Q: The site on this sigma factor-like helix-turn-helix DNA-binding protein from Planococcaceae mixes greasy helical surfaces with charged and polar groups. How can an antibody Fv cover the former while satisfying the latter?

The target is: MIPDITDELYDIDSKHLYMTTEEKKALAKIFASWSHKERVCYIAHVVESKSMQNIAKDLYVSKSMVQTHINRAKKKVLELVG

The starting Fv is: VH: QVQLQESGPGLVKPSETLSLTCTVSGGSISSSGYYWGWIRQPPGKGLEWIGSIYYSGSTYYNPSLKSRVTISVDTSKNQFSLKMNSMTAADTAVYYCARDAPYNGIAILLGEQGYFDYWGQGTLVTVSS VL: QSALTQPPSVSGAPGQRVAISCTGSSADNSALGLVHWYQQLPRTAPKLLIYGNKKRPSGVPDRFSGSQSGTSASLVITGLQPEDEADYFCQSGENRKYPAVFGTGTKVTVL

Modelled complex:
């Protein structure tokens, strides 16, 4: 089961944001489409602003692999919100 | 329609503080979801985002400028302002204010950027002795 | 934080098609977020042209279109008109710390 990560993202920048039920469903679709590595890398870099080098160090993978996971995750976001 | 107008001095001496104000008309600065931004453009060069403010007072700044920039809002006057300390010749630019519109709630939550849908006409600020 | 890369200039005759690319500034940071495009006519402020990769605000002709492949974005002008001679800038964000990054700009010349 994918954990409820709407609360995780919501707490970071939620005070200016109101979400409809339809938007919550779309967010759940995005999260369900992500692999574990895609989710971790996207949230760490895009939402939490960690450098790809630091993420790579923390995950014991190459910076190139972090970039690949972020690219895949962003593509899935853009397909659903775009 | 929403209109934005910059005001302030066109000439600033080196090391002094730039102070600009943007007046919003045809709409409210207290519009939910909208940020209010400052962008600059050195003559003949590209655009650089300086920072944005929400009407509650929450701010976002370009990290390269953050140490010397303060953006503030006055909802009673429907205005927001830029202060930039320690001006140098490299800060000579046209300064624009602009409305920073959200794409949608999901995009903002996931860290995607809004867009600048209305711009002021710009004001040239020259830094010279 | 480096600007997004655009070609310095493109040109076309009236009625032709031109395309402007927008890519990340380094090879190891190539993924784009949502891409927005601005037109800047000579001696004027930028004006929103395309937002959210491909959406046109009211009043922008349908000969302007945008697309995005994840690693690059493109603005296409079909049926090129003399009034399209302007500078064009893309904008995207890397993350919440660098949320508004502009491209280097492309001058479109109508021959």
């Amino acid at each position: 089961m994918i954990p409820d990560i709407t609360d995780e993202l919501y707490d970071i920048d939620s005070k200016h944001l109101y979400m409809t039920t339809e938007e919550k469903k779309a967010l759940a679709k995005i999260f369900a489409s992500w692999s574990h590595k895609e989710r971790v890398c996207y949230i760490a870099h895009v939402v939490e602003s960690k450098s790809m080098q630091n993420i790579a160090k923390d995950l014991y993978v190459s910076k190139s692999m972090v970039q690949t996971h972020i690219n895949r995750a962003k593509k899935k976001v853009l397909e659903l919100v775009g | 329609q929403v209109q934005l107008q910059e005001s302030g001095p066109g000439l600033v001496k080196p090391s002094e503080t730039l102070s600009l104000t943007c007046t919003v008309s045809g709409g409210s600065i207290s519009s939910s979801g909208y940020y209010w931004g400052w962008i600059r453009q050195p003559p003949g060069k590209g655009l650089e985002w300086i920072g944005s403010i929400y009407y509650s007072g929450s701010t976002y700044y370009n990290p390269s400028l953050k140490s010397r920039v303060t953006i503030s809002v006055d909802t009673s006057k429907n205005q927001f302002s830029l202060k930039m300390n320690s001006m140098t010749a490299a800060d000579t630019a046209v300064y624009y204010c602009a409305r920073d519109a959200p794409y949608n709630g999901i995009a903002i939550l996931l860290g995607e950027q809004g867009y600048f849908d209305y711009w002021g006409q710009g004001t040239l600020v020259t830094v010279s002795s | 934080q480096s600007a997004l890369t655009q070609p310095p200039s493109v040109s076309g005759a009236p009625g032709q098609r031109v395309a402007i690319s927008c890519t990340g500034s380094s090879a190891d940071n190539s993924a784009l977020g949502l891409v927005h495009w601005y037109q800047q006519l000579p001696r004027t402020a930028p004006k929103l042209l395309i937002y959210g990769n491909k959406k046109r605000p009211s009043g922008v002709p349908d000969r302007f279109s945008g697309s995005q492949s994840g690693t690059s974005a493109s603005l296409v002008i079909t049926g090129l008109q003399p009034e399209d001679e302007a500078d064009y800038f893309c904008q995207s964000g890397e993350n919440r710390k660098y949320p508004a990054v502009f491209g280097t700009g492309t001058k479109v010349t109508v021959l």

A: All structures and outcomes here are computed, so experiments could tell a different story. H: and L: mark the binder's heavy and light chains, target residues have no prefix, and numbering is sequential along each chain.

Q: H:G105 grazes L17 and E23, L:A31 rests on N71 and K74, and L:G33 skims K74 and L78. Does H:G105K + L:A31I + L:G33L help, hurt or do neither?

A: It is predicted to help, and becomes the best design so far. H:K105 forms a salt bridge with E23 and a hydrogen bond to the Y18 backbone. L:I31 extends to Q67 and I70, and L:L33 lies against K74 and L78. Together, the larger side chains probably fill unused space.

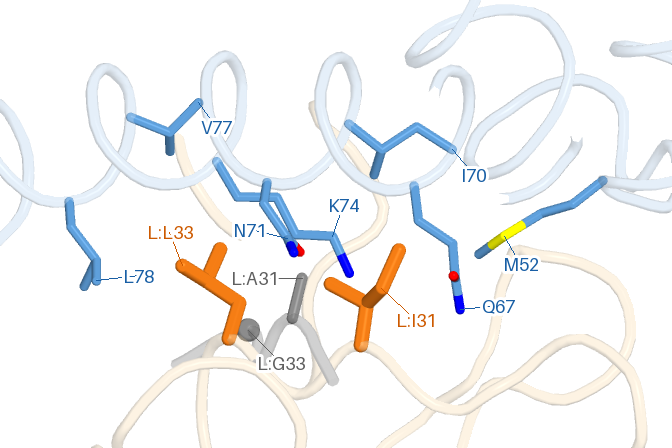
L:A31I and L:G33L near I70, K74 and L78, with old side chains gray, new ones orange and target residues blue. The close-ups each come from a single predicted structure, whose polar contacts are dashed; the description keeps to bonds found in a majority of the models.

Q: H:Y54 contacts H16, H:Y103 grazes V81, L:I31 lies along the K74 helix, and L:R96 touches I12 and V47. I can only afford improvements. Does H:Y54S + H:Y103Q + L:I31T + L:R96L qualify?

A: It doesn't; predicted binding falls. The variant cannot be placed reliably, so contacts offer no explanation.

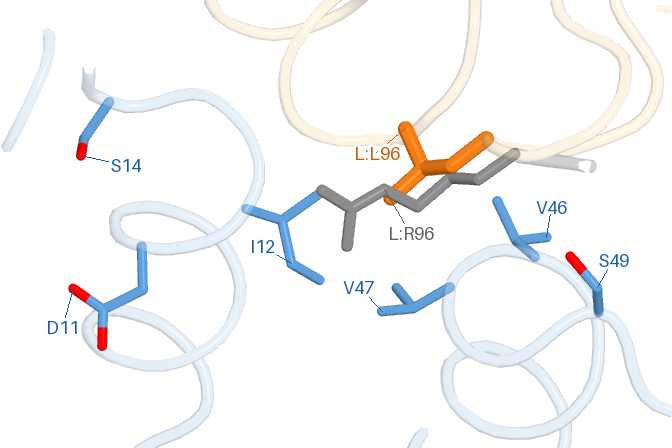
L:R96L near I12, V46 and V47.

Q: L:L33 covers K74 and L78, while L:R96 and L:K97 make backbone hydrogen bonds to V46 and S49, respectively. Is L:L33Y + L:R96T + L:K97A a poorer binder than the best design so far?

A: Yes, poorer in the predictions. L:Y33 keeps only K74, and L:T96 and L:A97 have no lasting contact, suggesting that their loop loosens.

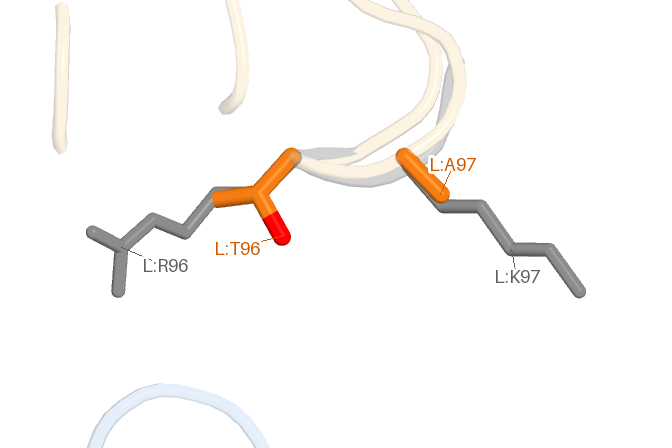
L:R96T and L:K97A, with the old binder laid onto the new pose.

Q: H:Y54 meets H16, H:Y60 skims S14, H:G111 grazes V46, and L:R96 touches I12 and V47. Does H:Y54H + H:Y60F + H:G111P + L:R96Y make a better binder?

A: No, a far worse one is predicted, with no trustworthy structure. Proline might distort its loop, but that is conjecture.

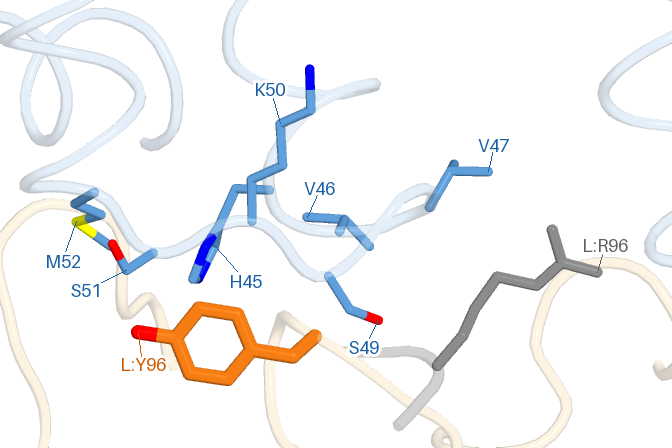
L:R96Y near V46, V47 and S49, with the variant laid onto the earlier design's pose.

Q: H:Y35 and H:Y60 lightly touch H16 and S14, respectively, and L:I31 contacts Q67, I70, N71 and K74. Tell me if H:Y35F + H:Y60M + L:I31L compromises binding.

A: No, computed binding is about the same, and the best design so far stays. H:F35 meets K15, while L:L31 trades Q67 and I70 for K75, plausibly an even exchange.

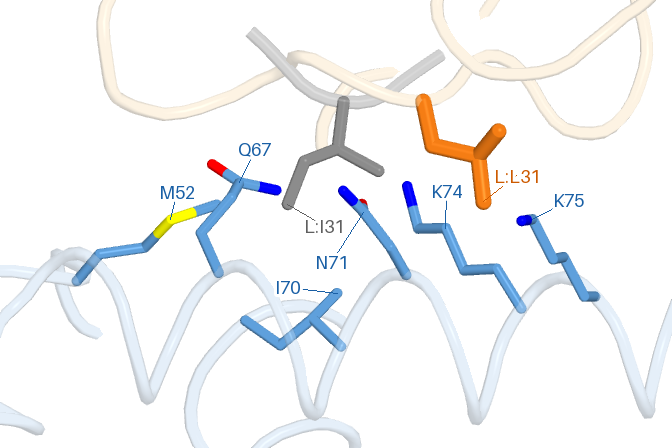
L:I31L near I70, N71, K74 and K75.

Q: H:S32 grazes H16, H:I108 rests on L17, and the L:K97 backbone bonds to S49. Suppose we make H:S32G + H:I108Y + L:K97A. Gain, loss or no real change?

A: A large predicted gain, making this the best design so far. H:Y108 spans S14 and L17, L:A97 keeps the backbone bond, and H:G32 sits clear. Nearby, H:I106 gains L27, and H:L109 and H:L110 reach L9. Tyrosine may seat this loop, CDR-H3, more snugly, though its contribution is not isolated.

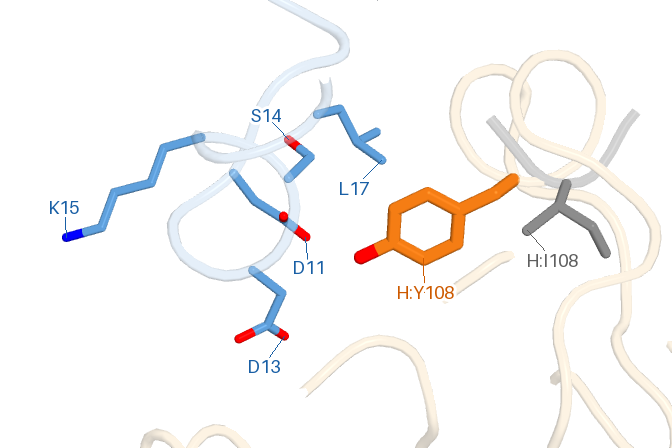
H:I108Y near S14 and L17.

Q: H:S58 hydrogen-bonds to D13, L:D28 skims Q67, and L:S30 hydrogen-bonds to K74. How do you rate H:S58A + L:D28T + L:S30R?

A: It hurts predicted binding. Both serine bonds disappear, and L:R30 puts positive charge beside K74, where it is probably repelled.

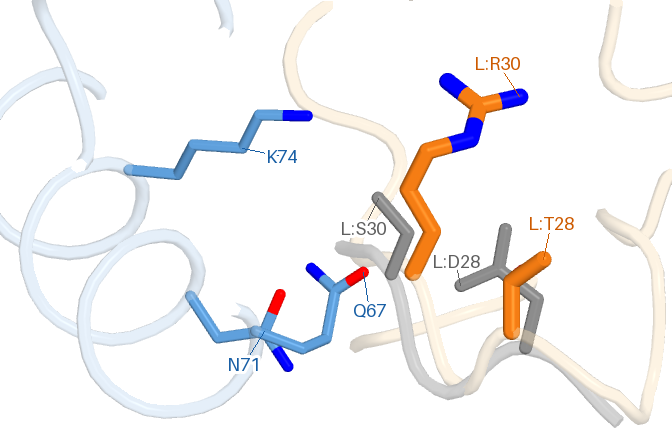
L:S30R and L:D28T near Q67, N71 and K74.

Q: H:L110 nestles among L9, L27, I30, Y42 and V77. L:L33 covers K74, V77 and L78, and L:R96 bonds to the L9 and V46 backbones. Does H:L110F + L:L33V + L:R96W earn a place in my budget?

A: It doesn't; modelled binding drops sharply. H:F110 reaches F31 and W34 but leaves L9, and L:W96 loses the L9 bond, while L:V33 keeps its partners. The bond from L:E94 to H45 also goes. The bulky rings may disturb the surrounding fit.

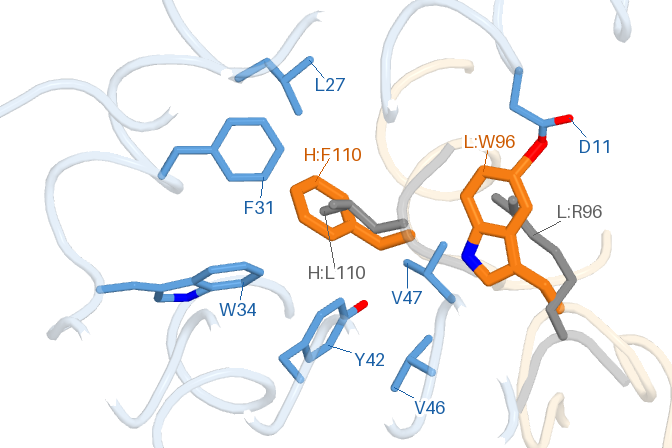
H:L110F and L:R96W near F31, W34, Y42 and V47.

Q: H:S58 bonds to D13, H:Y60 grazes D11, and H:L110 fills that hydrophobic pocket. Is H:S58R + H:Y60R + H:L110F a poorer binder?

A: Yes, it is predicted to be much poorer. Neither arginine finds a salt bridge, the D13 bond is lost, and H:F110 again exchanges L9 for F31 and W34. Phenylalanine may have the wrong shape, although both designs containing it carry other replacements.

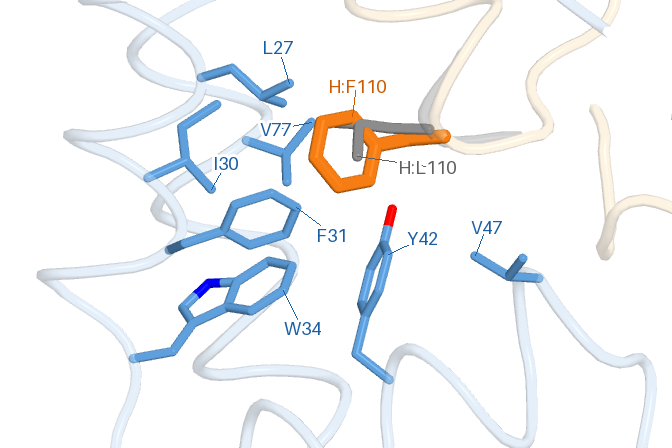
H:L110F near L27, F31, W34 and Y42.

Q: H:S58 bonds to D13, H:L109 contacts L9, L17 and M19, and H:G111 skims V46 and V47. Does H:S58T + H:L109M + H:G111L improve the binder?

A: No, it is expected to bind far worse. H:T58 moves to H16, H:M109 leaves its greasy partners for D13 and K15, and H:L111 meets V77. Bulk in place of glycine may force the loop to rearrange.

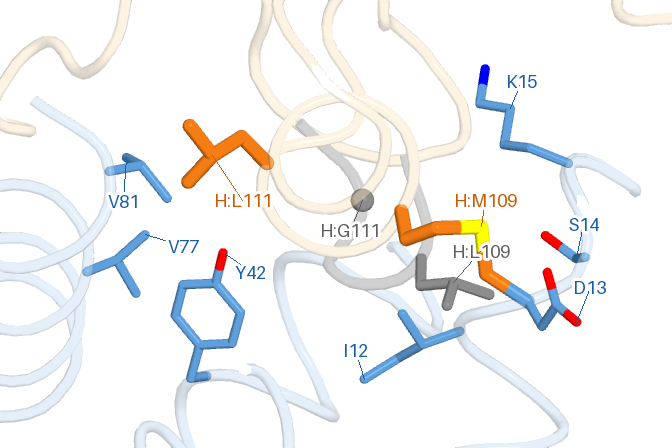
H:L109M and H:G111L near D13, K15 and V77.

Q: H:N104 grazes V81, L:N95 bonds to the H45 backbone, and L:R96 to those of L9 and V46. Does H:N104Y + L:N95F + L:R96S compromise binding?

A: Yes, severely, in the predictions. H:Y104 settles against V81, but L:F95 and L:S96 lose those bonds, and H:L110 no longer leans on L9 or Y42. The polar light-chain contacts may help hold CDR-H3 in place.

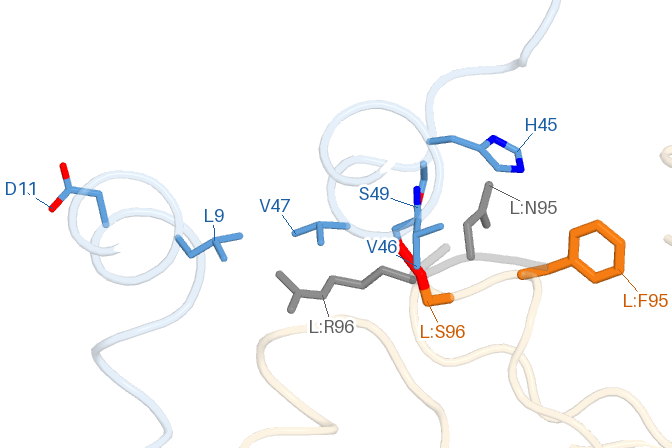
L:R96S and L:N95F near L9, H45 and V46.

Q: H:Y54 rests on D13, H:Y103 skims V81, and L:S30 bonds to K74. With H:Y54R + H:Y103S + L:S30Q, is there a gain, a loss or no change?

A: A predicted loss. H:R54 gains a salt bridge with D13, but H:S103 loses touch and L:Q30 makes only glancing contacts. The new charge pair apparently cannot compensate.

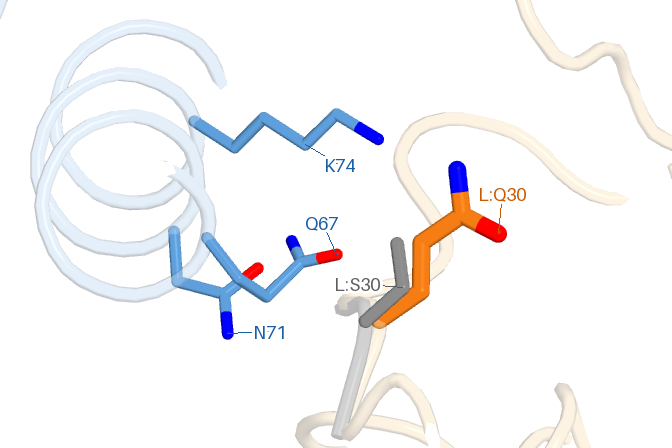
L:S30Q near Q67, N71 and K74.

Q: H:Y55 has no stable contact, H:K105 engages L17, Y18 and E23, and H:G111 skims V46 and V47. Is H:Y55M + H:K105R + H:G111S helpful, harmful or neutral?

A: Harmful to computed binding. H:R105 keeps Y18 and E23 but misses L17, and both H:L109 and H:L110 leave L9. A small change in loop seating could be responsible.

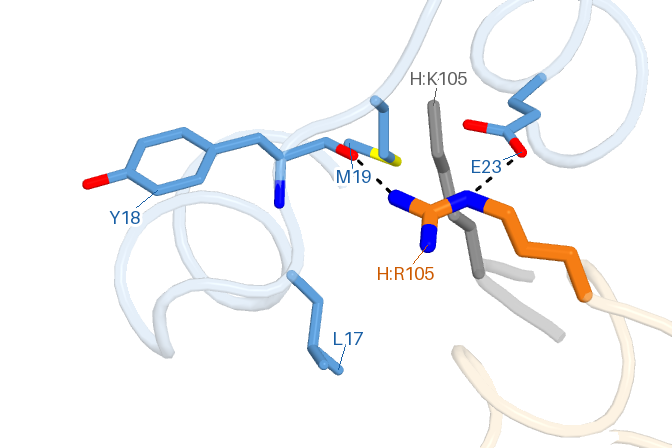
H:K105R near L17, Y18 and E23.

Q: H:L109 touches L9, L17 and M19, L:D28 grazes Q67, and L:R96 bonds to L9 and V46. Does H:L109F + L:D28G + L:R96Y qualify as an improvement worth paying for?

A: It doesn't; predicted binding declines. H:F109 switches to I12 and L27, L:G28 loses contact, and L:Y96 keeps the V46 bond but not the one to L9. Losing hold of L9 is a plausible cause.

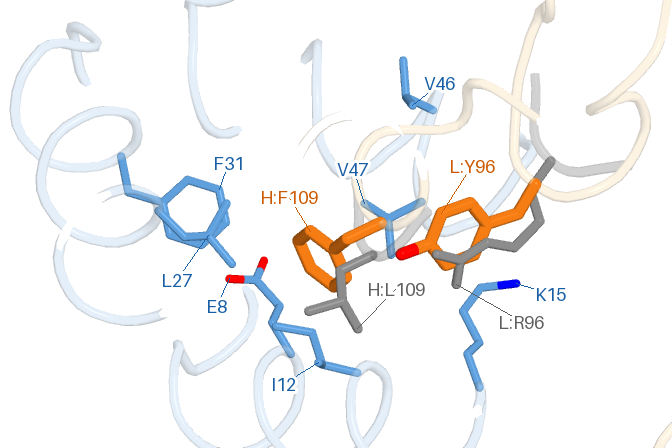
H:L109F and L:R96Y near I12, K15, L27 and V47.

Q: H:Y60 skims D11, H:Y103 grazes V81, L:I31 makes backbone bonds to N71 and K74, and L:R96 holds L9 and V46. Is H:Y60V + H:Y103L + L:I31P + L:R96S poorer than the best design so far?

A: Yes, far poorer as modelled. The binder shifts, both heavy-chain positions disengage, and the bonds to N71 and L9 vanish, though L:S96 finds V47 and S49. Proline lacks a backbone NH, which may contribute.

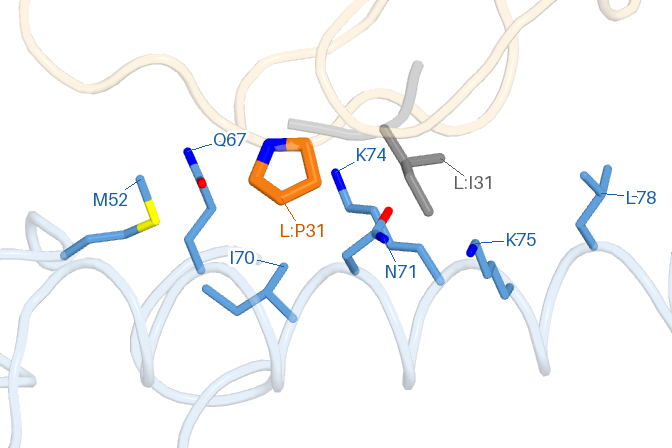
L:I31P near M52, Q67, N71 and K74.

Q: H:S56 bonds to D13, H:L110 occupies the pocket, and L:N95 bonds to H45. Does H:S56G + H:L110I + L:N95P give a better binder?

A: No, a much worse one is predicted. The pose moves, H:G56 and L:P95 lose contact, and H:I110 lies against K74, V77 and L78, away from L27 and I30. Isoleucine branches closer to the backbone and may fit poorly, though the lost bonds could matter as much.

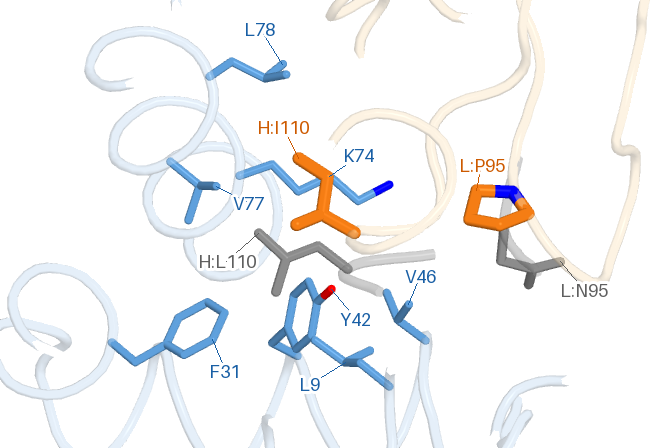
H:L110I and L:N95P near Y42, V46, V77 and L78.

Q: H:Y60 grazes D11, H:L110 sits in the pocket, L:I31 holds N71 and K74, and L:R96 holds L9 and V46. Tell me whether H:Y60K + H:L110S + L:I31V + L:R96L compromises binding.

A: Yes, predicted binding suffers greatly, and the binder repositions. H:S110 keeps only its backbone bond to Y42, L:V31 loses the N71 bond, and L:L96 loses the one to L9. Serine is probably too small and polar for the pocket.

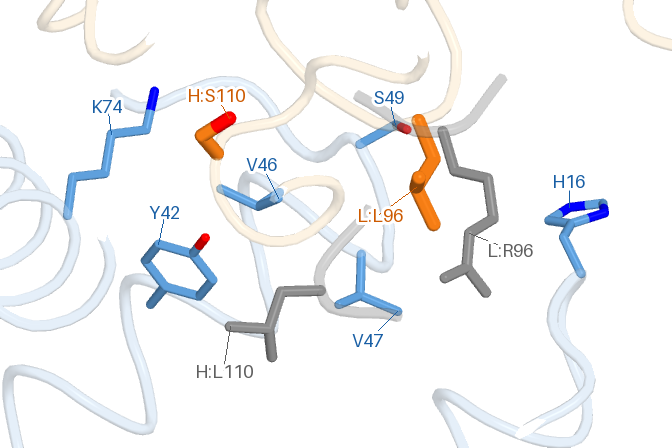
H:L110S and L:R96L near Y42, V46 and V47, with the old binder laid onto the new pose.

Q: H:E112 hydrogen-bonds to Y42 and L:S30 to K74, while H:G33 and L:A100 have no persistent contact. Say we make H:G33Y + H:E112L + L:S30V + L:A100I. Gain, loss or no real change?

A: A predicted gain, and these replacements are kept. H:L112 rests on V77 and L:V30 on M52, while H:Y54 and H:Y103 gain bonds to the D13 and G82 backbones, respectively. Nonpolar contact may be worth more here than hydrogen bonds that compete with water. H:Y33 and L:I100 stay off the target, so contacts cannot explain any part they play.

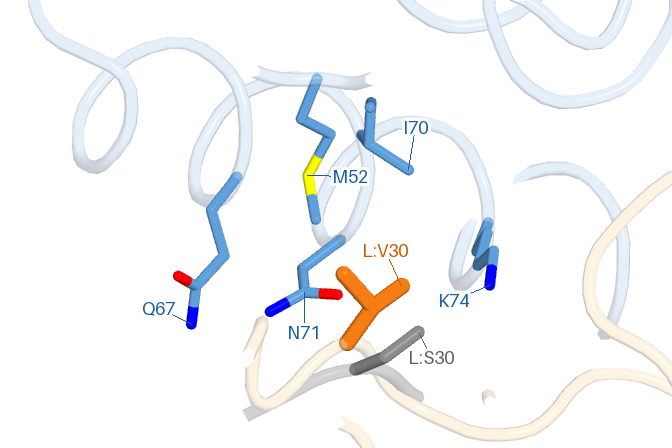
L:S30V near M52 and K74.

Q: Which design is best overall?

A: The one combining H:G105K + L:A31I + L:G33L, then H:S32G + H:I108Y + L:K97A, then H:G33Y + H:E112L + L:S30V + L:A100I. It is predicted to bind far better than the start, with a confidently modelled interface.

Its sequence is: VH: QVQLQESGPGLVKPSETLSLTCTVSGGSISSGYYYWGWIRQPPGKGLEWIGSIYYSGSTYYNPSLKSRVTISVDTSKNQFSLKMNSMTAADTAVYYCARDAPYNKIAYLLGLQGYFDYWGQGTLVTVSS VL: QSALTQPPSVSGAPGQRVAISCTGSSADNVILLLVHWYQQLPRTAPKLLIYGNKKRPSGVPDRFSGSQSGTSASLVITGLQPEDEADYFCQSGENRAYPIVFGTGTKVTVL

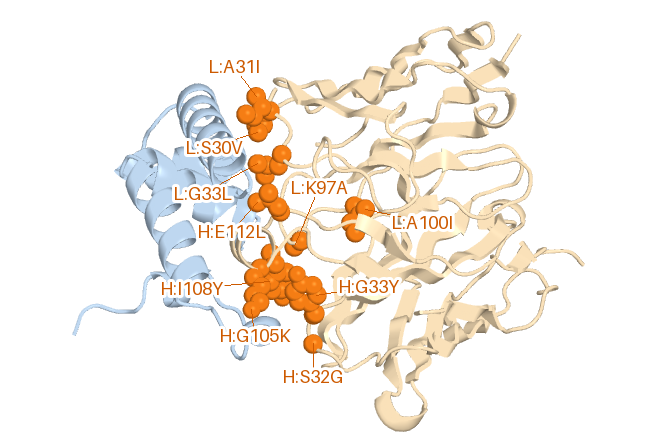
The final complex, with the target pale blue, the binder pale orange and side chains that differ from the start as orange spheres.

Q: What does this target want from a binder?

A: The predictions favor a hydrophobic CDR-H3 core: leucine at H:109 against L9 and M19, and leucine at H:110 among L9, L27, I30, Y42 and V77. Around it they favor tyrosine at H:108, leucine at H:112 and lysine at H:105 paired with E23. Aliphatic side chains at L:30, L:31 and L:33 cover M52 and the K74 helix.

At the rim, they favor small hydroxyl groups at H:56 and H:58 for D13, L:E94 for H45, L:N95 for S49, and L:R96, which ends up pairing with D11 while its backbone bonds to V46.

They disfavor reshaping H:L109 or H:L110, enlarging H:G111, replacing L:R96, putting proline into the contact loops, and placing positive charge beside K74. Because the replacements come in groups, each single-position preference remains an inference.